The target is a type II toxin-antitoxin system RelE/ParE family toxin from Actinomadura.

Target sequence: MPRSVRWLAAAWDQLQELPTEMFKDAQRVAGGLMADPCPQDAEPDPEIPDTFIIRTKLIVLFYRLSADEIDIAGVWPDS

Starting antibody Fv, numbered sequentially along its heavy (H:) and light (L:) chains, with target residues left unprefixed: VH: EVQLQQSGAELVKPGASVKLSCTASGFNLLFSRSHWVKQRPEQGLEWIGRIVPLFDDIKYDPKFQGKATITADTSSNSAYLQLSSLTSEDTAVYYCSRRFVPSYKEYWGQGTLVTVSA VL: DIQMTQSPSSLSASLGGKVTITCKASQDVKKVVAWYQHKPGKGPRLLIHYASKLAPGIPSRFSGSGSGRDYSFSISNLEPEDIATYYCLQYLNTSTFGGGTKLEIK

Backbone model:
């Protein structure tokens, strides 16, 4: 079964505050996780199981995988 | 500038409990990992445990299970360490630290001395 | 539990010199190793994370390397401010400090 993507409340608030190009990039990255939950550029978080960080030229995305869901837990500009 | 402020020194009797605090400004606890570390005068550093408030994920070193309780209050941007059933082995400086999720920046408090004395 | 065996326990070296400290993990820690400097009266200071990556604001005379179970940390061009105790830390899921290395400079 494919996983659904869910934006946790705090991450949703962060997303709404991003400039347009970063907002678009964050949605593209998060949407891509439905097809590929562990892309090559996803770095596992060493301290929290099943949790990953993706860095693009524009943003940093923090997410957790479960059996049913992909929880977007945070998003930031990548500076 | 990010600052971690720890509560003041404690002088306590054996068998009592103490609750230490670690409060940040300018740095959201929700998106951080809060760690507690023990340092005894003749001993090295010992990791006690950590909390990740975003996931309510708490881990302890087995040596501190039942001794330490780590909590967080995101509304006050504070993390806490409670130590129970104090003995002389608990006399130490206790440090808190936080690491912000999207970076490798790590911040430490100044330490809190706990002295357990009859 | 993962053990971190750090050596040596103490070092003495000359200004301008180089020192190397090692840590051996009881199992593969996948480069999830950090190195800290600790001075009395202050909180620990992160120097190296993920075995070899320099922490923000840390001079390049500090370096780290390793993989699997075996990790090394070096300080070159020793300065008086480097007098401290140094610790490795594995932080894969839980965390474990090494025993520490006291550095003296003569």
């Amino acid at each position: 079964m494919p996983r659904s993507v869910r934006w946790l409340a705090a991450a949703w608030d962060q997303l709404q505050e991003l400039p347009t190009e970063m907002f678009k990039d964050a949605q593209r990255v998060a949407g891509g996780l439905m097809a590929d939950p562990c892309p090559q550029d996803a770095e596992p978080d060493p301290e929290i199981p099943d949790t990953f960080i993706i860095r693009t030229k524009l943003i940093v995305l923090f997410y957790r995988l479960s059996a049913d869901e992909i929880d977007i837990a945070g998003v930031w500009p990548d500076s | 500038e990010v600052q971690l402020q720890q509560s003041g020194a404690e002088l306590v009797k054996p068998g009592a409990s103490v609750k230490l605090s670690c409060t940040a400004s300018g740095f959201n606890l929700l998106f951080s990992r809060s760690h507690w570390v023990k340092q005894r005068p003749e001993q090295g550093l010992e990791w006690i445990g950590r909390i990740v408030p975003l996931f309510d994920d708490i881990k302890y070193d087995p040596k501190f299970q039942g001794k330490a309780t780590i909590t967080a209050d995101t509304s006050s941007n504070s993390a806490y360490l409670q130590l129970s059933s104090l003995t002389s082995e608990d006399t130490a400086v206790y440090y808190c630290s936080r690491r912000f999720v999207p970076s490798y920046k790590e911040y430490w408090g100044q330490g809190t001395l706990v002295t357990v004395s009859a | 539990d993962i053990q971190m065996t750090q050596s040596p326990s103490s070092l003495s070296a000359s200004l301008g010199g180089k020192v190397t400290i090692t840590c051996k993990a009881s199992q593969d820690v996948k480069k999830v190793v950090a190195w800290y400097q600790h001075k009395p009266g202050k909180g620990p200071r992160l120097l190296i994370h993920y075995a070899s990556k320099l922490a923000p604001g840390i001079p390049s005379r500090f370096s780290g390397s390793g993989s699997g179970r075996d990790y090394s940390f070096s300080i070159s061009n020793l300065e008086p401010e480097d007098i401290a105790t140094y610790y490795c830390l594995q932080y894969l899921n839980t965390s474990t400090f090494g025993g520490g290395t006291k550095l003296e400079i003569k």

Every structure and every effect on binding described here is a computer prediction, not a measurement.

## Step 1: H:L54I and L:Y91R

In the starting design, H:L54 in CDR-H2 rests against the target's F62 and A73, and L:Y91 in CDR-L3 against P46. Will the target be bound less tightly after H:L54I and L:Y91R?

No, the prediction is tighter binding, and this becomes the current lead. H:I54 keeps A73 but trades F62 for L8, while L:R91 forms a salt bridge with E47, which loses its hydrogen bond to H:H35. Either a better hydrophobic fit or the added charge pairing could be responsible.

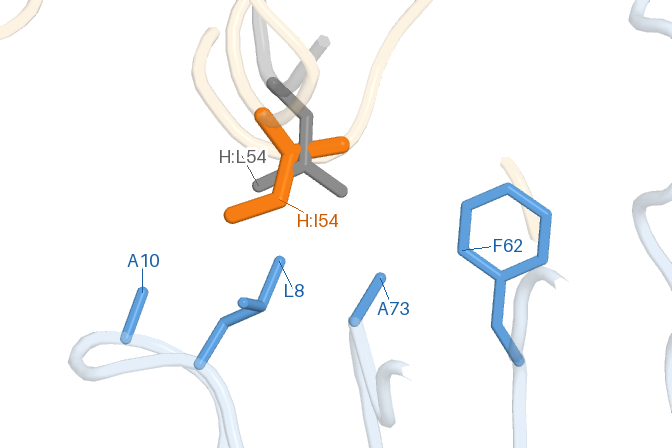
H:L54I near L8, A10, F62 and A73, with the old side chain in gray, the new one in orange and target residues in blue. Only one of the repeated predictions is pictured each time, with dashes for its possible hydrogen bonds; the text counts only contacts that most of the models share.

## Step 2: H:F55Q and H:R99K

H:F55 lies across L8, T51, F62, R64 and A73, and H:R99 in CDR-H3 pairs with E47. Do H:F55Q and H:R99K make this a better binder?

No, a far worse one by prediction. H:K99 preserves the salt bridge, but H:Q55 is left with only R64 and a hydrogen bond to T51. Losing the hydrophobic ring looks the likelier cause, though the pair cannot be separated here.

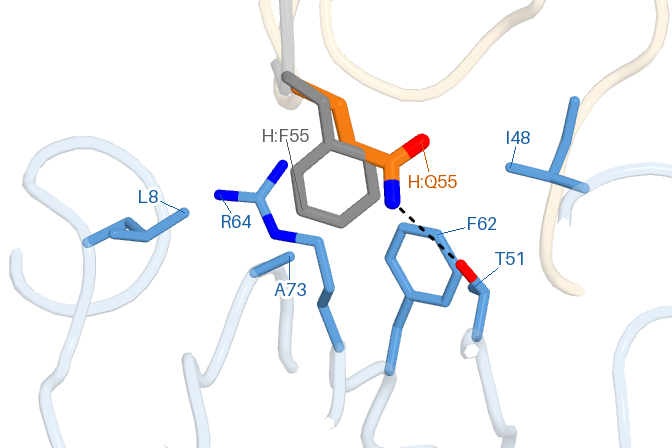
H:F55Q among L8, I48, T51, F62, R64 and A73.

## Step 3: H:R50M and H:F55P

H:R50 donates a hydrogen bond to the backbone of E47, and H:F55 covers the patch around F62. Are H:R50M and H:F55P favourable for binding?

No, they are predicted to be strongly unfavourable, and the antibody can no longer be placed reliably on the target. Methionine cannot donate that bond, and proline is short and constrains the backbone, so either might be at fault.

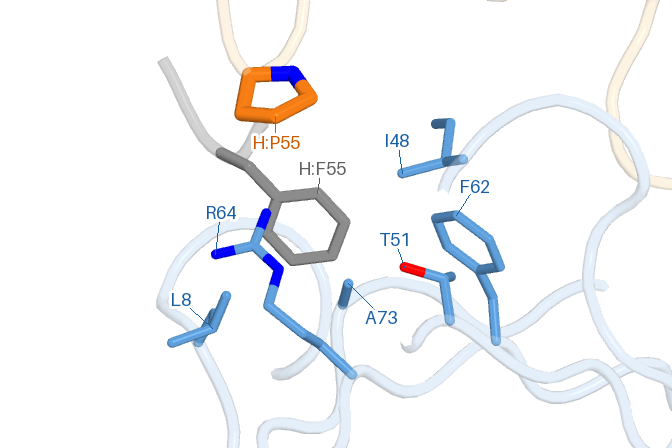
The site of H:F55P, with L8, I48, T51, F62, R64 and A73.

## Step 4: L:N93Y

L:N93 touches P49 and makes a backbone-to-backbone hydrogen bond with P46. Does L:N93Y undermine what the current lead does well?

No, its predicted binding keeps pace, and the lead is unchanged. Tyrosine retains the bond and lies against P46, E47 and P49. The extra packing brings no clear gain, perhaps because this position works mainly through its backbone.

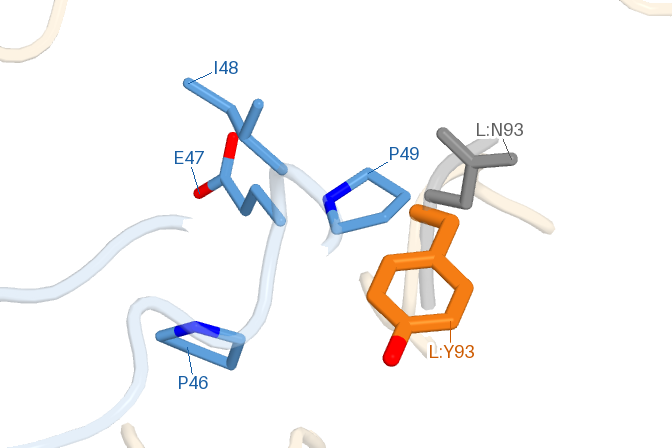
L:N93Y beside P46, E47, I48 and P49.

## Step 5: H:S103D

H:S103 sits in CDR-H3 without any lasting contact with the target. Could H:S103D give the binder a tighter hold?

No, the modelled hold stays similar, so serine remains. Aspartate finds no steady partner either, which probably explains why the new charge matters so little.

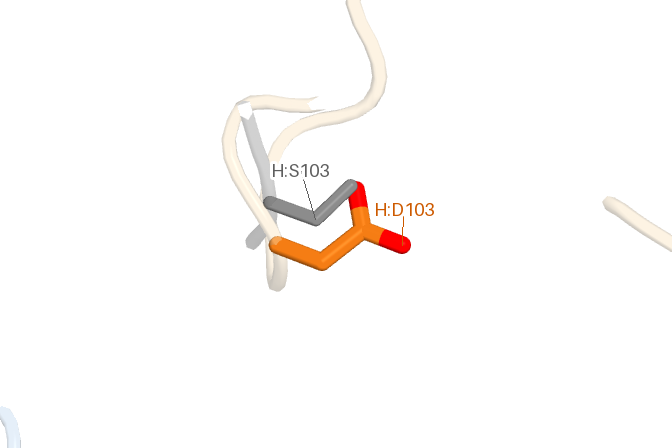
H:S103D, with no target residue close enough to draw.

## Step 6: L:R91Y and L:N93G

L:R91 forms a salt bridge with E47, while L:N93 touches P49 and bonds to the backbone of P46. Is the effect of L:R91Y and L:N93G on affinity positive, negative or null?

Essentially null in the prediction, and neither is kept. Tyrosine returns to P46, and glycine maintains the backbone bond. H:R50 gains a salt bridge with E47, which may make up for the one removed.

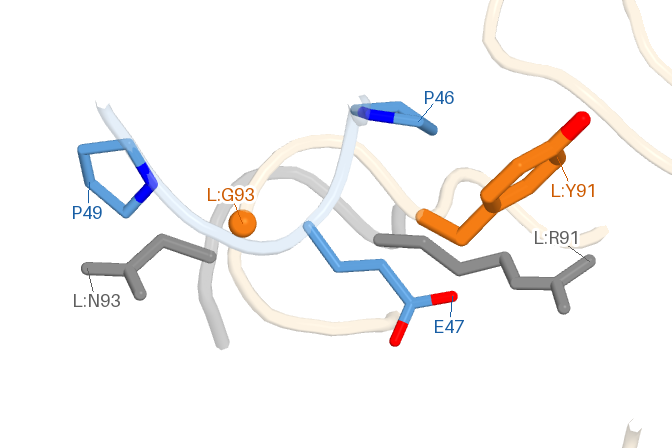
L:N93G and L:R91Y alongside P46, E47 and P49.

## Step 7: H:F55S

The ring of H:F55 spans L8, T51, F62, R64 and A73. Will the target be bound less tightly after H:F55S?

Yes, far less tightly, the prediction says, and no trustworthy binding arrangement emerges. This mutation comes alone, so the loss traces to position 55. A small polar serine presumably cannot cover the largely hydrophobic surface beneath the ring.

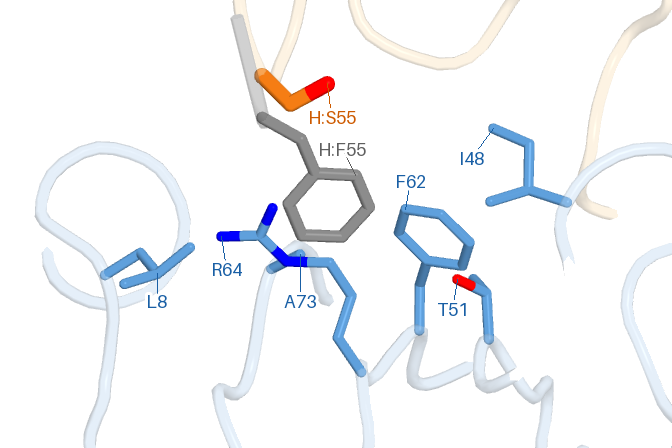
The site of H:F55S, with L8, I48, T51, F62, R64 and A73.

## Step 8: H:P102V

H:P102 in CDR-H3 leans on V60 and W76, and its backbone hydrogen-bonds to R55. Does H:P102V make this a better binder?

Yes, it is predicted to, and it joins the current lead. Valine keeps those contacts and also reaches I53 and F62, so its branched side chain seems to fit this greasy face of the target's strands better. The gain comes even though E47 loses its bonds to H:R50 and L:R91. Meanwhile, L:Y50 settles against P46.

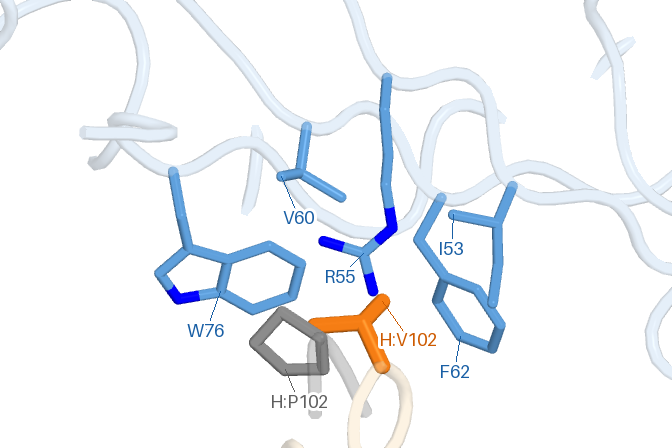
H:P102V with I53, R55, V60, F62 and W76.

## Step 9: H:F55Q

In the updated lead, H:F55 still contacts L8, T51, F62, R64 and A73. Is H:F55Q, on its own, a favourable change?

No, it is computed to be very unfavourable. Glutamine touches only R64, and H:V101 slips off W76. L:R91 regains its salt bridge with E47 without rescuing the design. Stripping hydrophobic cover from this patch therefore seems enough to explain step 2 as well.

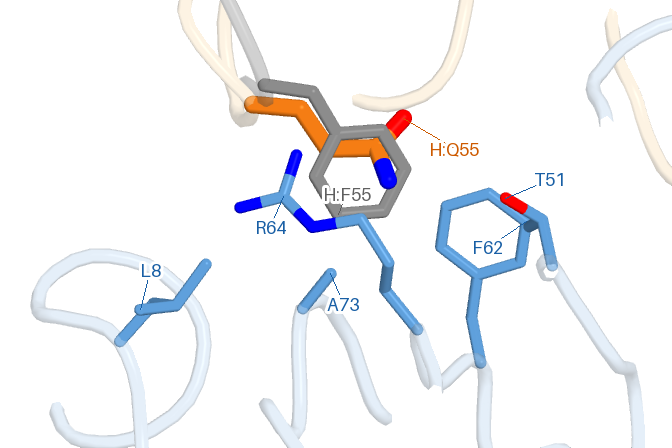
H:F55Q near L8, T51, F62, R64 and A73.

## Step 10: H:I54A and L:Y50F

H:I54 nestles against L8 and A73, and L:Y50 in CDR-L2 against P46. Do H:I54A and L:Y50F undermine the current lead?

Yes, predicted binding falls sharply. L:F50 still meets P46, but H:A54 hardly reaches L8 or A73. H:F31 also loses A10, and H:V102 loses F62. A gap left by the shorter alanine is the more plausible cause, although the missing tyrosine hydroxyl cannot be ruled out.

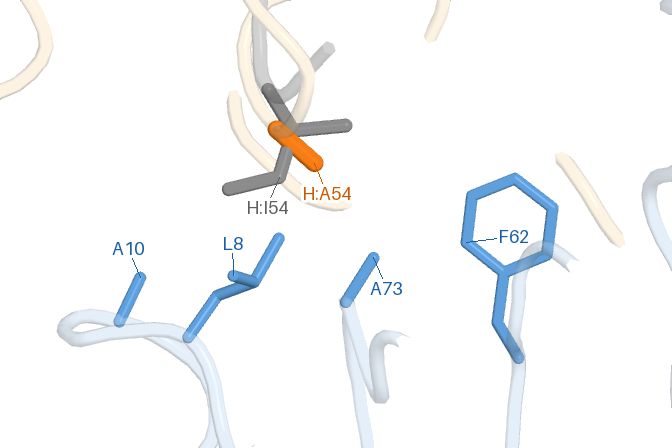
H:I54A with L8, A10, F62 and A73.

## Step 11: H:F55L

H:F55 presents a flat aromatic ring to L8, T51, F62, R64 and A73. Could H:F55L give the binder a tighter hold?

Yes, the modelled hold is tighter, and this becomes the current lead. Leucine gives up L8, T51 and A73, keeps F62 and R64, and picks up I48, while its backbone now hydrogen-bonds to R64. The position apparently needs hydrophobic bulk but not a ring, and the smaller side chain may let the loop sit closer.

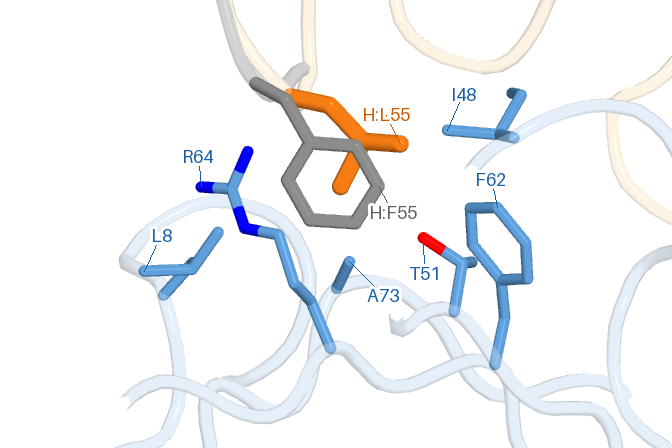
H:F55L among L8, I48, T51, F62, R64 and A73.

## Step 12: H:L30I

H:L30 in CDR-H1 only grazes A10, on a target helix. Is the effect of H:L30I on affinity positive, negative or null?

The computed effect is about null, so leucine stays. Isoleucine is just as loosely engaged with A10, and side-chain branching probably counts for little at this fringe of the interface.

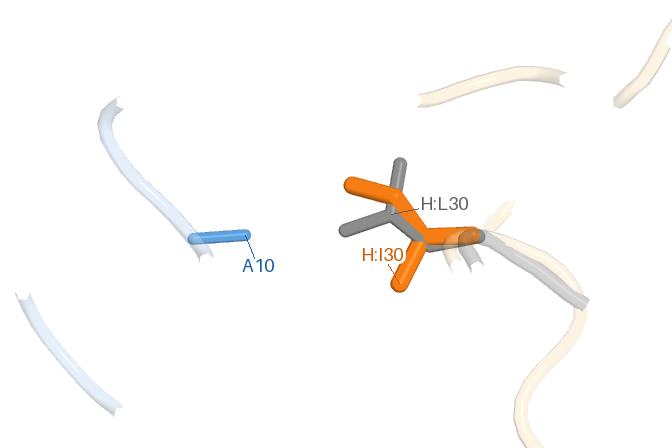
H:L30I next to A10.

## Step 13: L:R91Y

L:R91 now lies against E47 without a salt bridge. Will the target be bound less tightly after L:R91Y?

No, about equally tightly in the prediction, and arginine is retained. Tyrosine contacts P46 and E47, and H:R50 recovers its bond to the E47 backbone, while L:Y50 and L:N93 lose contacts with that loop. Together with step 6, this suggests that the charge at position 91 is dispensable and that H:L54I may have mattered more in step 1.

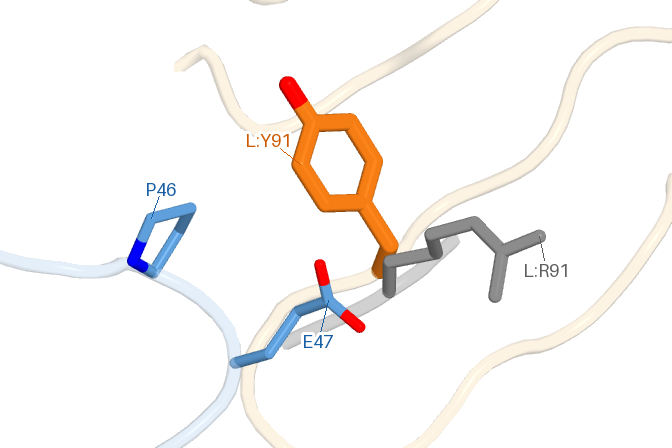
L:R91Y beside P46 and E47.

## Step 14: H:R33Y

H:R33 in CDR-H1 forms salt bridges with both D45 and E47. Does H:R33Y make this a better binder?

No, it is expected to be a worse one, and the lead stands. Tyrosine hydrogen-bonds to D45 and rests on E47 and I48, and new hydrogen bonds link H:H35 to E47 and H:Y104 to E43. These neutral contacts apparently cannot replace a positive charge shared between the acidic side chains.

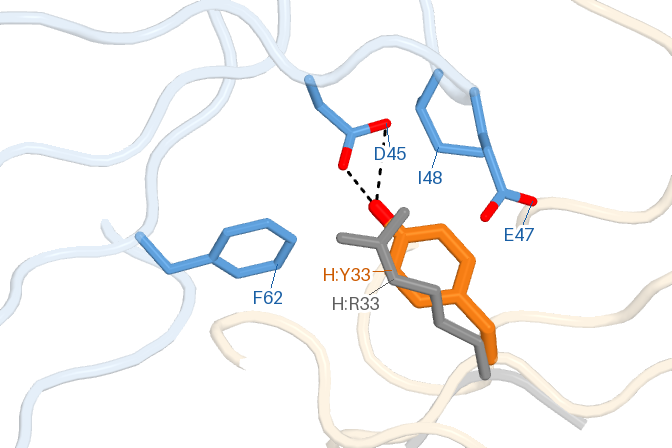
H:R33Y with D45, E47, I48 and F62.

## Step 15: H:F31N and H:I54N

H:F31 spans the helical residues A10 and Q14 as well as W76, and H:I54 sits against L8 and A73. Are H:F31N and H:I54N favourable for binding?

No, they are predicted to be unfavourable and are dropped. H:N31 keeps only W76. H:N54 leaves L8, contacts F62 and A73, and bonds to the A73 backbone. H:L55 also loses I48 and its bond to R64, and H:R33 its salt bridge with E47. Trading hydrophobic side chains for polar ones probably costs more than the new bond returns, but neither mutation can be singled out.

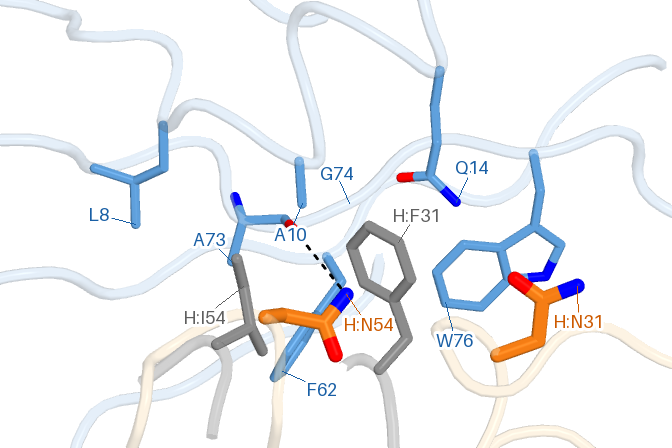
H:I54N and H:F31N with L8, A10, Q14, F62, A73, G74 and W76.

## Step 16: L:L92I

L:L92 in CDR-L3 just brushes P46 and E47. Does L:L92I undermine what the current lead does well?

No, it keeps pace in the prediction, and the lead stays as it is. Isoleucine is equally peripheral, so the swap likely has little packing to improve or disturb.

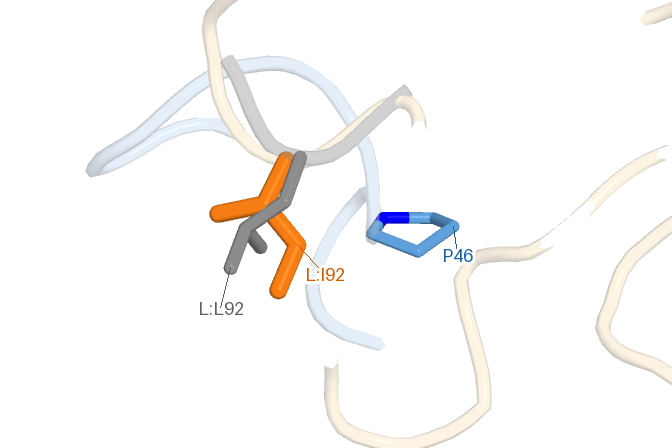
L:L92I near P46.

## Step 17: H:L55W

H:L55 fits against I48, F62 and R64, with a backbone hydrogen bond to R64. Could H:L55W give the binder a tighter hold?

No, the predicted hold is looser, so leucine stays. Tryptophan spreads over L8, T51, F62, Y63, R64, D71 and A73, but loses I48 and the backbone bond. Its bulk may push the loop out of position, so touching more of the target need not mean fitting it better.

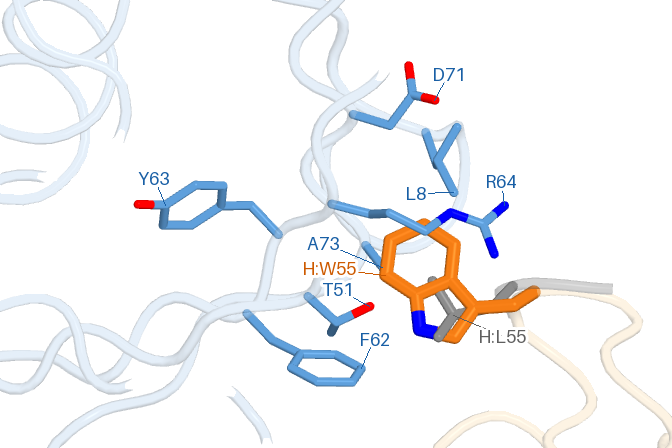
H:L55W among L8, T51, F62, Y63, R64, D71 and A73.

## What this target wants

The best design overall comes from step 11 and carries H:L54I, H:F55L, H:P102V and L:Y91R. Its modelled interface is confident, and it is predicted to bind far better than the starting antibody.

Final sequence: VH: EVQLQQSGAELVKPGASVKLSCTASGFNLLFSRSHWVKQRPEQGLEWIGRIVPILDDIKYDPKFQGKATITADTSSNSAYLQLSSLTSEDTAVYYCSRRFVVSYKEYWGQGTLVTVSA VL: DIQMTQSPSSLSASLGGKVTITCKASQDVKKVVAWYQHKPGKGPRLLIHYASKLAPGIPSRFSGSGSGRDYSFSISNLEPEDIATYYCLQRLNTSTFGGGTKLEIK

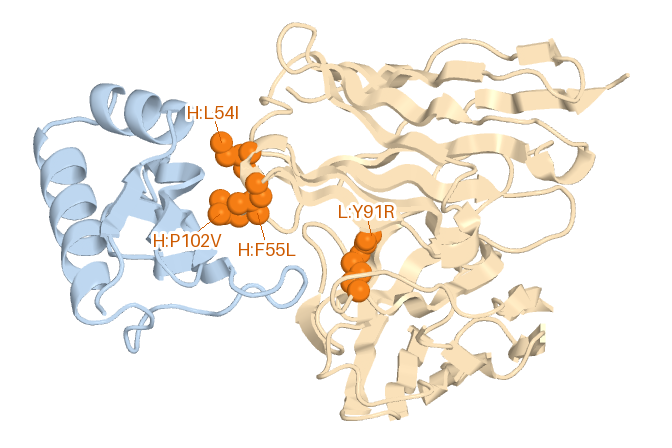
The final complex, with the target in pale blue, the binder in pale orange and the side chains that differ from the start as orange spheres.

The predictions favour well-fitted hydrophobic side chains on the target's strands around F62. H:55 is the most clearly sensitive position: leucine does best, phenylalanine works, tryptophan appears too large, and glutamine and serine are very costly. Valine beats proline at H:102, covering I53, V60, F62 and W76 beside H:V101. Isoleucine at H:54 and phenylalanine at H:31 also look worth keeping, though their replacements were only tried in pairs.

The acidic loop calls for positive charge, most clearly from H:R33 between D45 and E47, with H:R99 also pairing with E47. The light chain is more forgiving: L:91 accepts arginine or tyrosine, L:93 seems to act through its backbone, and the swaps at L:92, like those at H:30 and H:103, change little. The predictions argue against making the hydrophobic contacts polar, shrinking or enlarging them too far, or giving up the charge at H:33.